# Side-chain changes in a nanobody modelled against a DUF86 protein

The nanobody covers a mostly helical surface of a DUF86 domain-containing protein from Actinomycetota, where nonpolar side chains lie among acidic residues and histidines. All structures and changes in binding described here are computer predictions, not laboratory measurements.

Target sequence: MRADTQLLDDVLAASAAIESHLTRGTLADGLVFDAVRVRLSEIGEAVKDIDPTLLANEPDIPWIDVARMRDHLAHRYFDTDHAIVSATVEYDLPPLIAAVQRLKTSGQN

Starting nanobody: QLQLVESGGGLVQAGGSMRLSCAASRNIDSYAMGWHRQAPGKQRELVAKITDKETNYADSVKGRFTISRDNTKNTVYLQMNSLKVEDTAVYYCAAFRGLYLEEYWGQGTQVTVSS

In silico complex, binder last:
């Protein structure tokens, strides 16, 4: 039984939801920002449960920091939080998605 | 480690203009860059933020301040026009890198707007 496949799909689904939220507005909109924060937290929660030996096949992704996303977002000031969310969405989410897709493909045994 | 050094602050008359610079010790391409300010006895507040895709401004500075970046010089700028006495504060440059949870702040530069 490979629960990791479902968890990888959950990461991709949350990522797609982020893209959908950003077609409706920008992170300057508090409603969009809050929705994106929820999805980032969901990504972190899914990654917590994925087998670390699978994640080790994509060593350039900071999986430990990804897994802690919910805690990090909960402990930030709003202005700092906005900058972290903006940087994550713009710079870090695309390579994360690509890495998850590669992990799904390599695990299709 | 990323170091940030602000410059360009000083005394200016109300209605005047001033440009702040923030020199980074290395490449800032993957960072959200920003300016915050803190007046005496007040909490630090956002002034402006910039990424490659967007800029954001506090409502109190919209139309008067412009943030920009020059990645070839690893430098971020804040052009401040139509300055008001209430713009008097220490201005801090900040850099944020998302998944790595990196947060860097400069030491600040004083801006004083006299009437």
């Amino acid at each position: 039984m490979r629960a990791d496949t479902q968890l990888l799909d959950d990461v991709l689904a949350a990522s797609a939801a982020i893209e959908s939220h950003l077609t409706r507005g920008t992170l300057a909109d508090g409603l969009v920002f809050d929705a994106v924060r929820v999805r980032l937290s969901e990504i972190g929660e899914a990654v917590k449960d994925i087998d670390p030996t699978l994640l080790a096949n994509e060593p350039d992704i900071p999986w430990i920091d990804v897994a802690r996303m919910r805690d990090h977002l909960a402990h930030r000031y709003f202005d700092t939080d906005h900058a972290i969310v903006s940087a994550t969405v713009e710079y870090d989410l695309p390579p994360l998605i690509a890495a998850v897709q590669r992990l799904k493909t390599s695990g299709q045994n | 480690q990323l170091q940030l050094v602000e410059s360009g602050g000083g005394l200016v008359q109300a209605g005047g203009s001033m440009r702040l610079s923030c020199a980074a010790s290395r490449n800032i391409d993957s960072y959200a860059m920003g300016w915050h300010r803190q007046a005496p006895g007040k909490q630090r507040e956002l002034v402006a933020k910039i990424t490659d895709k967007e800029t954001n401004y506090a409502d109190s500075v919209k139309g008067r301040f412009t943030i920009s970046r020059d990645n070839t010089k690893n430098t971020v700028y804040l052009q401040m026009n139509s300055l008001k006495v209430e713009d008097t504060a220490v201005y801090y440059c900040a850099a944020f890198r998302g998944l790595y949870l990196e947060e860097y702040w400069g030491q600040g530069t004083q801006v004083t707007v006299s009437s």

Numbering is sequential along each chain and follows no antibody scheme. Initially, CDR1 and CDR2 meet target His82, Ala83, Glu90 and Tyr91, while CDR3 reaches target Pro62, Val66, His72 and Ile84. Every mutation is in the nanobody, and each mutant is built on and compared with the running best.

## 1. Ser30→Lys and Glu103→Thr

Ser30 in CDR1 grazes target Tyr91, and Glu103 in CDR3 forms a salt bridge with target Arg76. Computed binding is essentially unchanged, so the starting design is retained. Lys30 packs against target Tyr91, while Thr103 only brushes target Ile84. Either the salt bridge contributes little or the new packing offsets its loss.

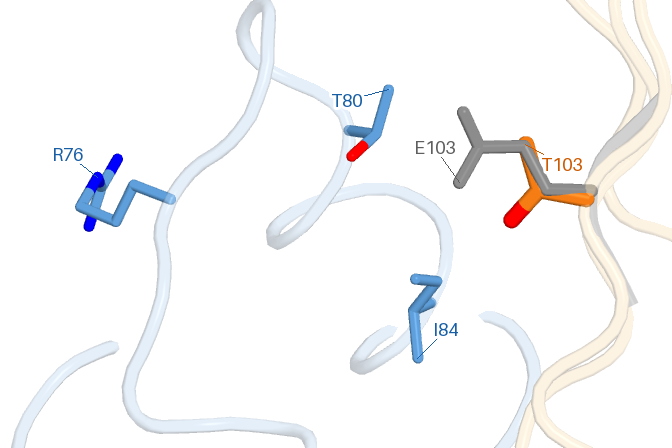
Glu103→Thr near target Arg76, Thr80 and Ile84, with the old side chain gray, the new one orange and target residues blue. Each close-up shows one of several predicted models, with close polar atoms joined by dashes; the text follows the consensus of the predictions, so the two can differ.

## 2. Ser30→Met and Leu101→Tyr

Ser30 lies at the edge of target Tyr91, and Leu101 in CDR3 rests on target His72. Computed binding goes up, and this mutant becomes the running best. Met30 packs against target Tyr91, Tyr101 spans target Asp65, His72 and Ile84, and binder Lys49 gains a hydrogen bond to target Ser86. The larger side chains probably cover more surface, though their contributions cannot be separated.

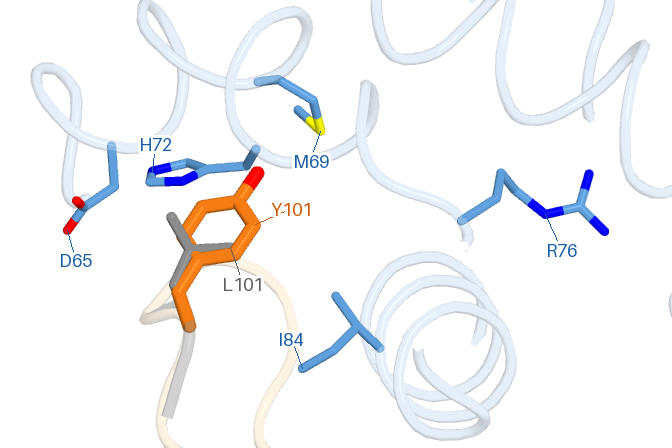
Leu101→Tyr with target Asp65, His72 and Ile84.

## 3. Leu99→Asp and Tyr100→Trp

In CDR3, Leu99 contacts target Val66, Met69, Thr88 and Asp92, with a backbone hydrogen bond to the last. Tyr100 lies on target Pro62 and hydrogen-bonds to the backbone of target Asp60. The pair is expected to reduce affinity greatly and is dropped. No reliable complex emerges. Burying a carboxylate among nonpolar groups is a plausible cost, although the tryptophan may also interfere.

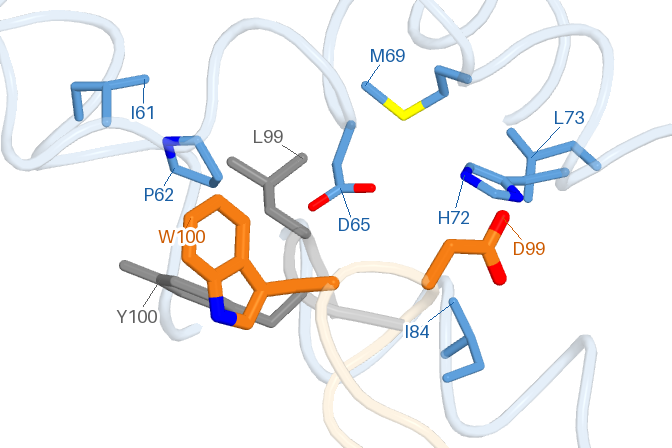
Leu99→Asp and Tyr100→Trp overlaid on the earlier pose, near target Pro62, Asp65 and Met69.

## 4. Tyr100→Met and Glu103→His

Tyr100 contacts target Asp60 and Pro62, whereas Glu103 now only skims target Thr80. Computed binding goes down sharply, leaving the running best in place. The mutant's position on the target is uncertain, so contacts cannot explain the loss or assign it to either mutation.

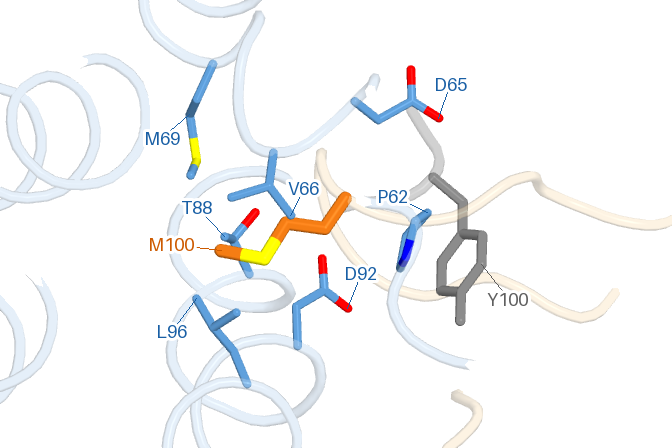
Tyr100→Met with target Pro62, Asp65 and Val66.

## 5. Asp52→Lys and Tyr101→Ile

Asp52 in CDR2 makes backbone hydrogen bonds to target Glu90 and Tyr91, with its charge close to that glutamate. Tyr101 covers target Asp65, His72 and Ile84. Computed binding goes down, and neither mutation is kept. Lys52 preserves the backbone bonds and binder Arg97 gains a salt bridge to target Asp92, but Ile101 misses target Ile84 and binder Leu99 loses target Met69. Lost packing may outweigh the better charge pairing.

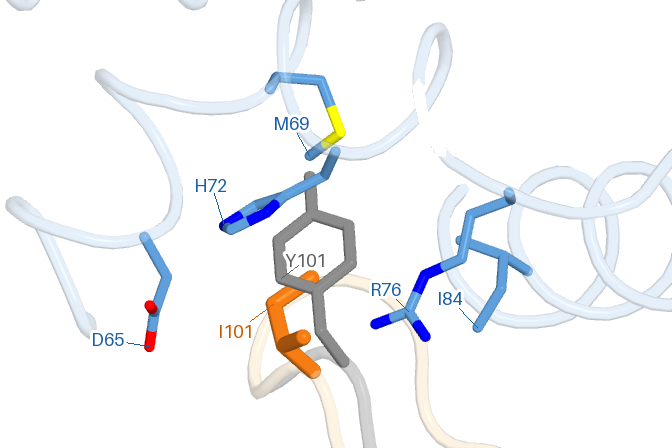
Tyr101→Ile beside target Asp65, His72 and Ile84.

## 6. Thr51→Arg and Gly98→Ile

Thr51 in CDR2 hydrogen-bonds to target Glu90 and packs against target Tyr91. Gly98 in CDR3 lightly contacts target Ile84, Ala87, Thr88 and Asp92. These mutations are expected to reduce affinity severely and are discarded. The nanobody cannot be placed with confidence, perhaps because one or both sites lack room for a larger residue.

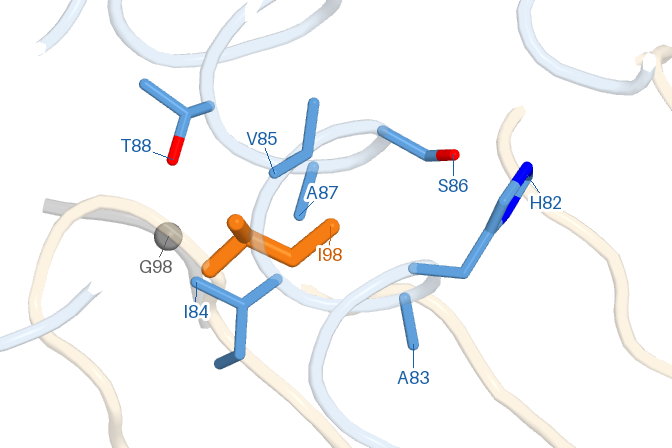
Gly98→Ile superimposed on the earlier pose, with target Ile84, Ala87 and Thr88.

## 7. Met30→Leu and Tyr31→Gln

Met30 rests against target Tyr91, which its CDR1 neighbor Tyr31 only grazes. Computed binding goes down steeply, and the running best stands. No dependable binding geometry is found. Tyr31 might support the loop's shape, but the two effects are not isolated.

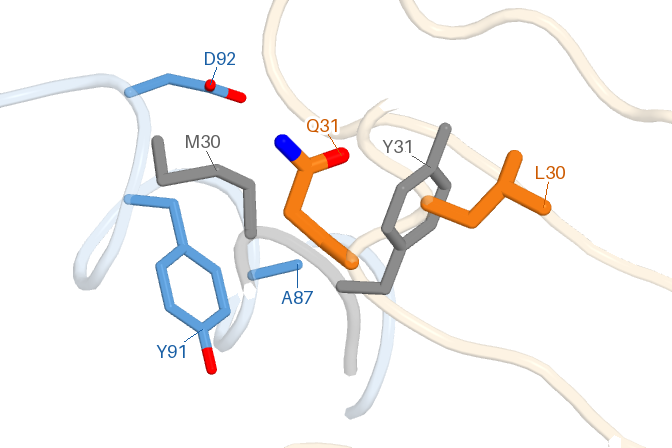
Met30→Leu and Tyr31→Gln near target Ala87, Tyr91 and Asp92.

## 8. Met30→Gly and Leu99→Trp

Met30 contacts target Tyr91, and Leu99 sits among target Val66, Met69, Thr88 and Asp92. Expected affinity stays about level, so the mutant is not adopted. Trp99 additionally reaches target Leu40, Pro62 and Leu96, and binder Asp52 gains a hydrogen bond to target Tyr91, but Gly30 makes only marginal contact. The pocket apparently accepts a large ring, with any gain possibly cancelled at position 30.

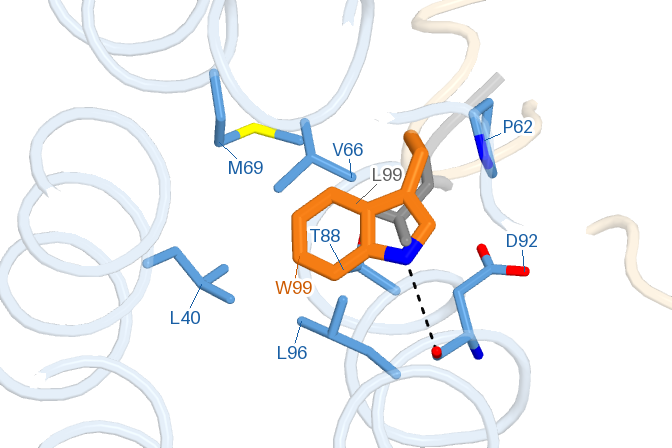
Leu99→Trp among target Leu40, Pro62, Val66, Met69 and Leu96.

## 9. Met30→Val and Thr51→Trp

Both original residues lean on target Tyr91, and Thr51 also hydrogen-bonds to target Glu90. Computed binding goes down by a wide margin, and the pair is set aside. The complex is poorly defined. As in mutant 6, a bulky replacement for Thr51 is a suspect, though valine may contribute.

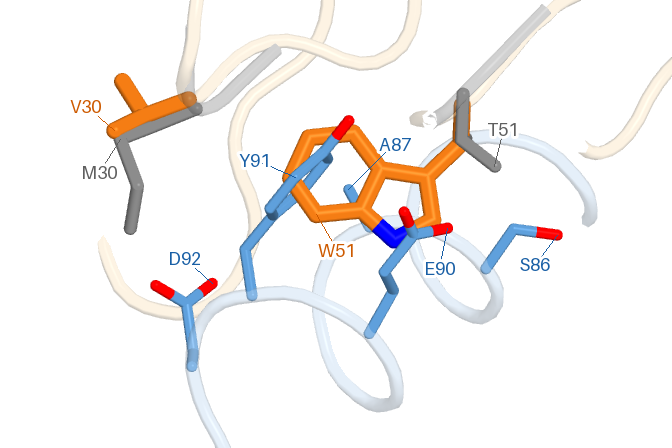
Met30→Val and Thr51→Trp laid onto the earlier pose, near target Glu90 and Tyr91.

## 10. Lys49→Val and Gly98→Glu

Lys49 in CDR2 packs against target His82 and Ala83 and hydrogen-bonds to target Ser86. Gly98 skims the target surface from Ile84 to Asp92. The combination is expected to reduce affinity strongly and is rejected. No trustworthy arrangement results. Valine cannot match lysine's reach or hydrogen bonding, and glutamate adds bulk and negative charge near target Asp92; either could be responsible.

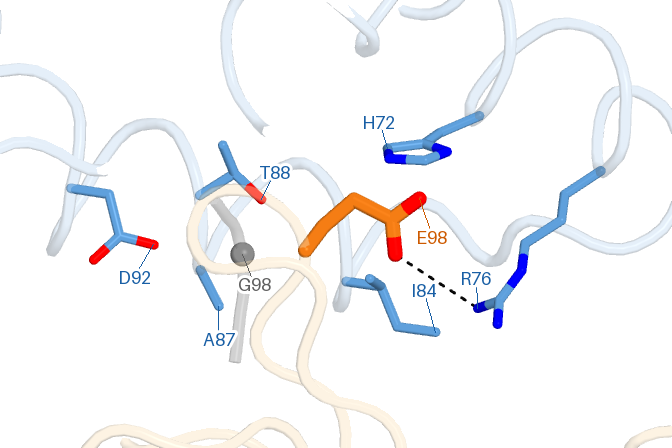
Gly98→Glu with target Ile84, Ala87, Thr88 and Asp92.

## 11. Tyr100→Glu

Tyr100 lies against target Pro62 and bonds to the backbone of target Asp60. This single mutation is expected to enhance affinity and joins the running best. Glu100 loses both interactions and sits near the like charges of target Asp65 and Asp92, so the contacts do not explain the gain. The aromatic ring is evidently dispensable in the prediction.

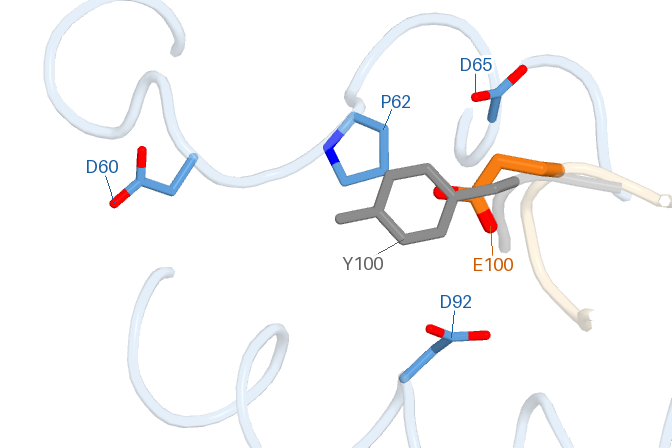
Tyr100→Glu near target Asp60, Pro62, Asp65 and Asp92.

## 12. Ala32→Glu and Asn56→Asp

Ala32 in CDR1 meets target Ala83, while Asn56 in CDR2 has no consistent target contact. Computed binding goes down markedly, and neither mutation is carried forward. Asp56 brushes target Ala28. Glu32 keeps target Ala83 and hydrogen-bonds to target Ser86, while binder Lys49 loses its interactions with both, suggesting that the glutamate displaces it.

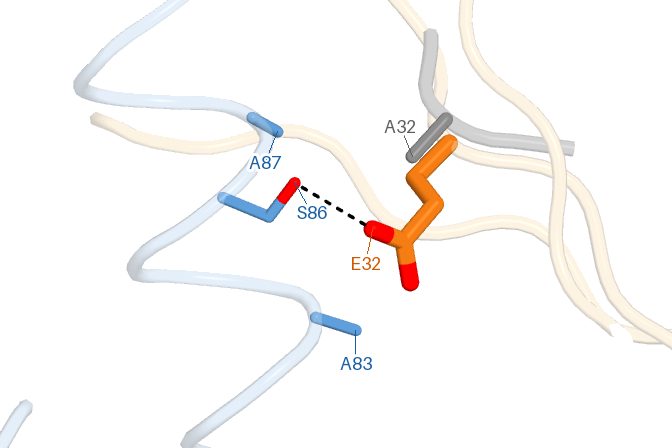
Ala32→Glu beside target Ala83, Ser86 and Ala87.

## 13. Ala32→Glu and Asp52→Leu

Ala32 contacts target Ala83, and Asp52 holds target Glu90 and Tyr91 through backbone hydrogen bonds. Again computed binding goes down sharply, and the running best is retained. Leu52 keeps those bonds, while Glu32 once more bonds to target Ser86 as binder Lys49 loses the same contacts. The repetition implicates Glu32, although it is never tested alone.

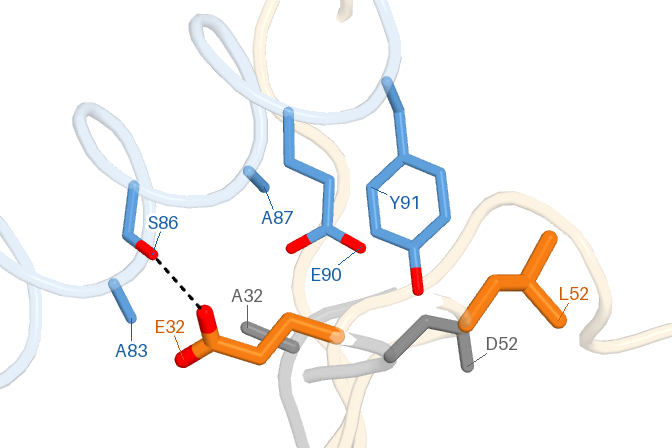
Ala32→Glu and Asp52→Leu with target Ala83, Ser86, Glu90 and Tyr91.

## 14. Ala32→Phe

Ala32 presents only a methyl group to target Ala83. Its replacement is expected to reduce affinity and is not kept. Phe32 covers target Ala83 and Ser86, and binder Lys49 loses both while gaining a hydrogen bond to target His82. Since an uncharged residue also disturbs the lysine, size probably matters here.

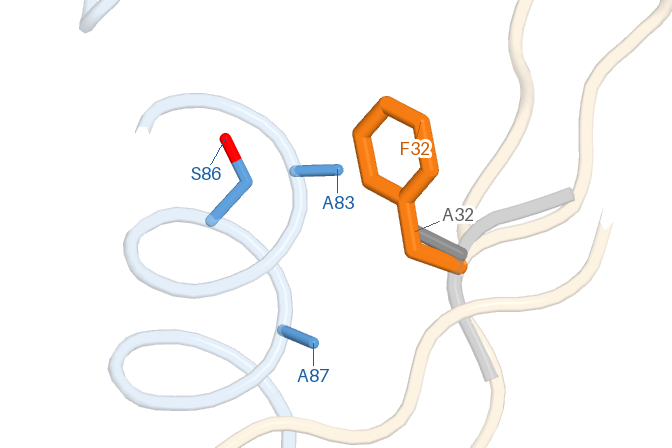
Ala32→Phe near target Ala83, Ser86 and Ala87.

## 15. Thr51→Phe

Thr51 sits against target Glu90 and Tyr91, hydrogen-bonding to the glutamate. With this mutation alone, computed binding goes down drastically, and the mutant is discarded. No convincing docked structure remains. Phenylalanine lacks the hydroxyl and is probably too large, consistent with the arginine and tryptophan mutants.

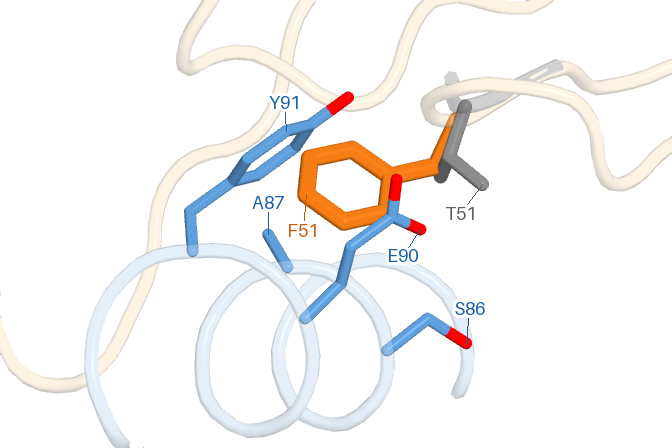
Thr51→Phe overlaid on the earlier pose, with target Ser86, Ala87, Glu90 and Tyr91.

## 16. Met30→Trp and Arg97→Val

Met30 packs against target Tyr91, and Arg97 in CDR3 just reaches target Ile84. The pair is expected to reduce affinity greatly, so the running best stays. The binding mode is unresolved, and contacts offer no explanation. Crowding by tryptophan or a change in CDR3 shape is possible.

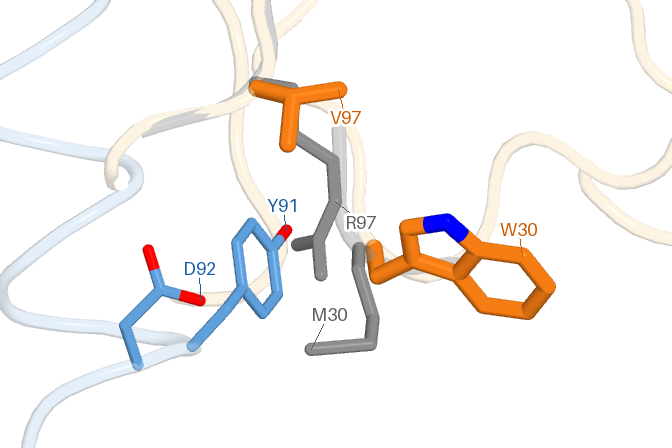
Met30→Trp and Arg97→Val with target Tyr91 and Asp92.

## 17. Met30→Arg and Gly98→Leu

Met30 lies on target Tyr91, while Gly98 passes close to target Ile84, Ala87, Thr88 and Asp92. Computed binding goes down steeply, and both mutations are dropped. Placement is unreliable, as with the other Gly98 replacements. Glycine's small size or backbone freedom may be needed, though each replacement comes with a second mutation.

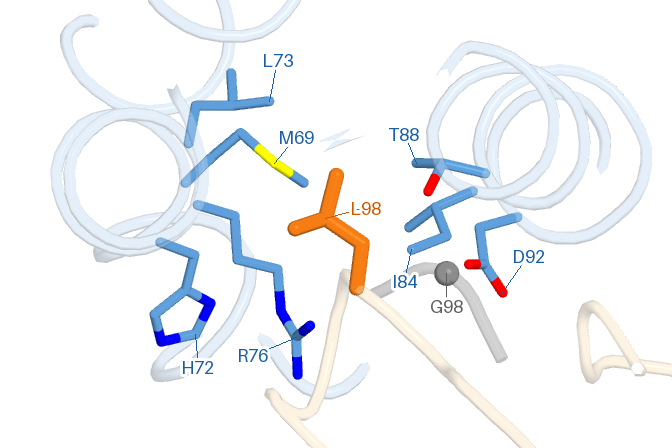
Gly98→Leu near target Met69, Ile84, Thr88 and Asp92.

## 18. Met30→Lys and Leu99→Phe

Met30 contacts target Tyr91, and Leu99 nestles among target Pro62, Val66, Met69, Thr88 and Asp92. Computed binding goes up, making this mutant the running best. Both new residues preserve those contacts, and Phe99 adds target Leu96. Binder Tyr101 also gains hydrogen bonds to target Asp81 and the backbone of target His72. Fuller occupation of the pocket is a plausible cause, but Lys30 may share the credit.

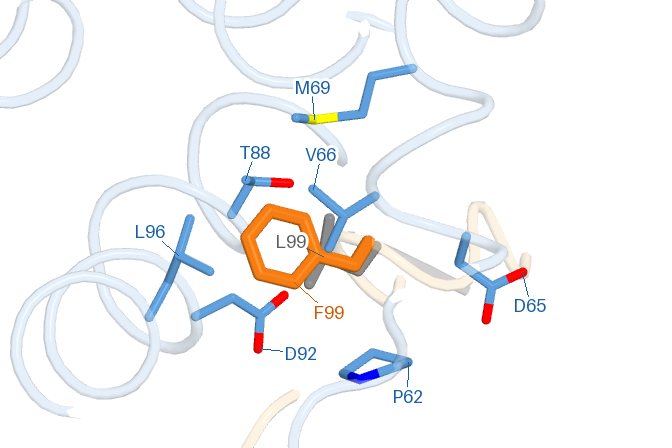
Leu99→Phe among target Pro62, Val66, Met69 and Leu96.

## 19. Thr51→Ala and Glu103→Thr

Thr51 hydrogen-bonds to target Glu90, and Glu103 grazes target Thr80. The mutations are expected to reduce affinity substantially and are rejected. Ala51 still packs against target Glu90 and Tyr91 but lacks the hydrogen bond, and Thr103 remains peripheral. Binder Lys30 and Ala32 also lose their packing. Because Glu103→Thr is part of neutral mutant 1, the missing hydroxyl at position 51 is the likelier cause.

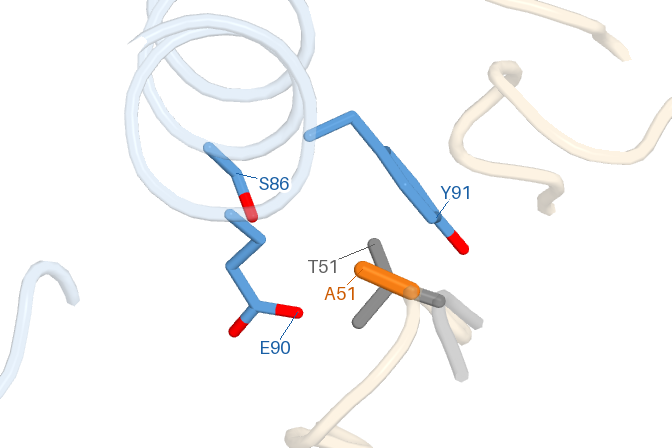
Thr51→Ala beside target Ser86, Glu90 and Tyr91.

## The resulting design and the target's preferences

The overall best is mutant 18, which carries Ser30→Lys, Leu99→Phe, Tyr100→Glu and Leu101→Tyr relative to the start. Its computed binding is far above that of the starting design, and its interface is predicted with moderate confidence.

Final nanobody: QLQLVESGGGLVQAGGSMRLSCAASRNIDKYAMGWHRQAPGKQRELVAKITDKETNYADSVKGRFTISRDNTKNTVYLQMNSLKVEDTAVYYCAAFRGFEYEEYWGQGTQVTVSS

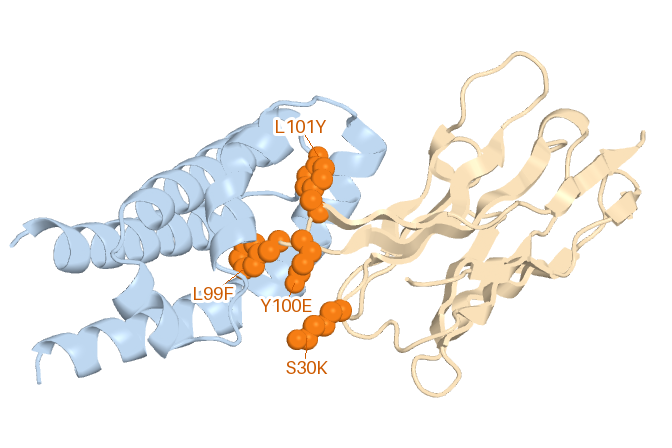
The final complex, with the target pale blue, the binder pale orange and side chains that differ from the start as orange spheres.

In CDR3, the predictions favor a large nonpolar residue such as Phe99 in the pocket lined by target Val66, Met69 and Leu96, together with Tyr101, which both packs and hydrogen-bonds around target His72, Asp81 and Ile84. Glutamate is preferred to tyrosine at binder position 100, for reasons the contacts do not reveal. Binder Phe96 and framework Leu46 contact the target stretch from Asp79 to Ile84 but remain untested.

At target Glu90 and Tyr91, the predictions favor the small, hydrogen-bonding binder Thr51, supported by backbone bonds from positions 52 and 53 and a long, flexible lysine or methionine at position 30. A small binder Ala32 appears to leave room for binder Lys49 beside target His82 and Ala83. The clearest changes to avoid are replacing Thr51 and enlarging Ala32. Paired mutations also argue, less directly, against adding a side chain at Gly98, placing an acid at position 99, or replacing binder Tyr31, Lys49 or Arg97.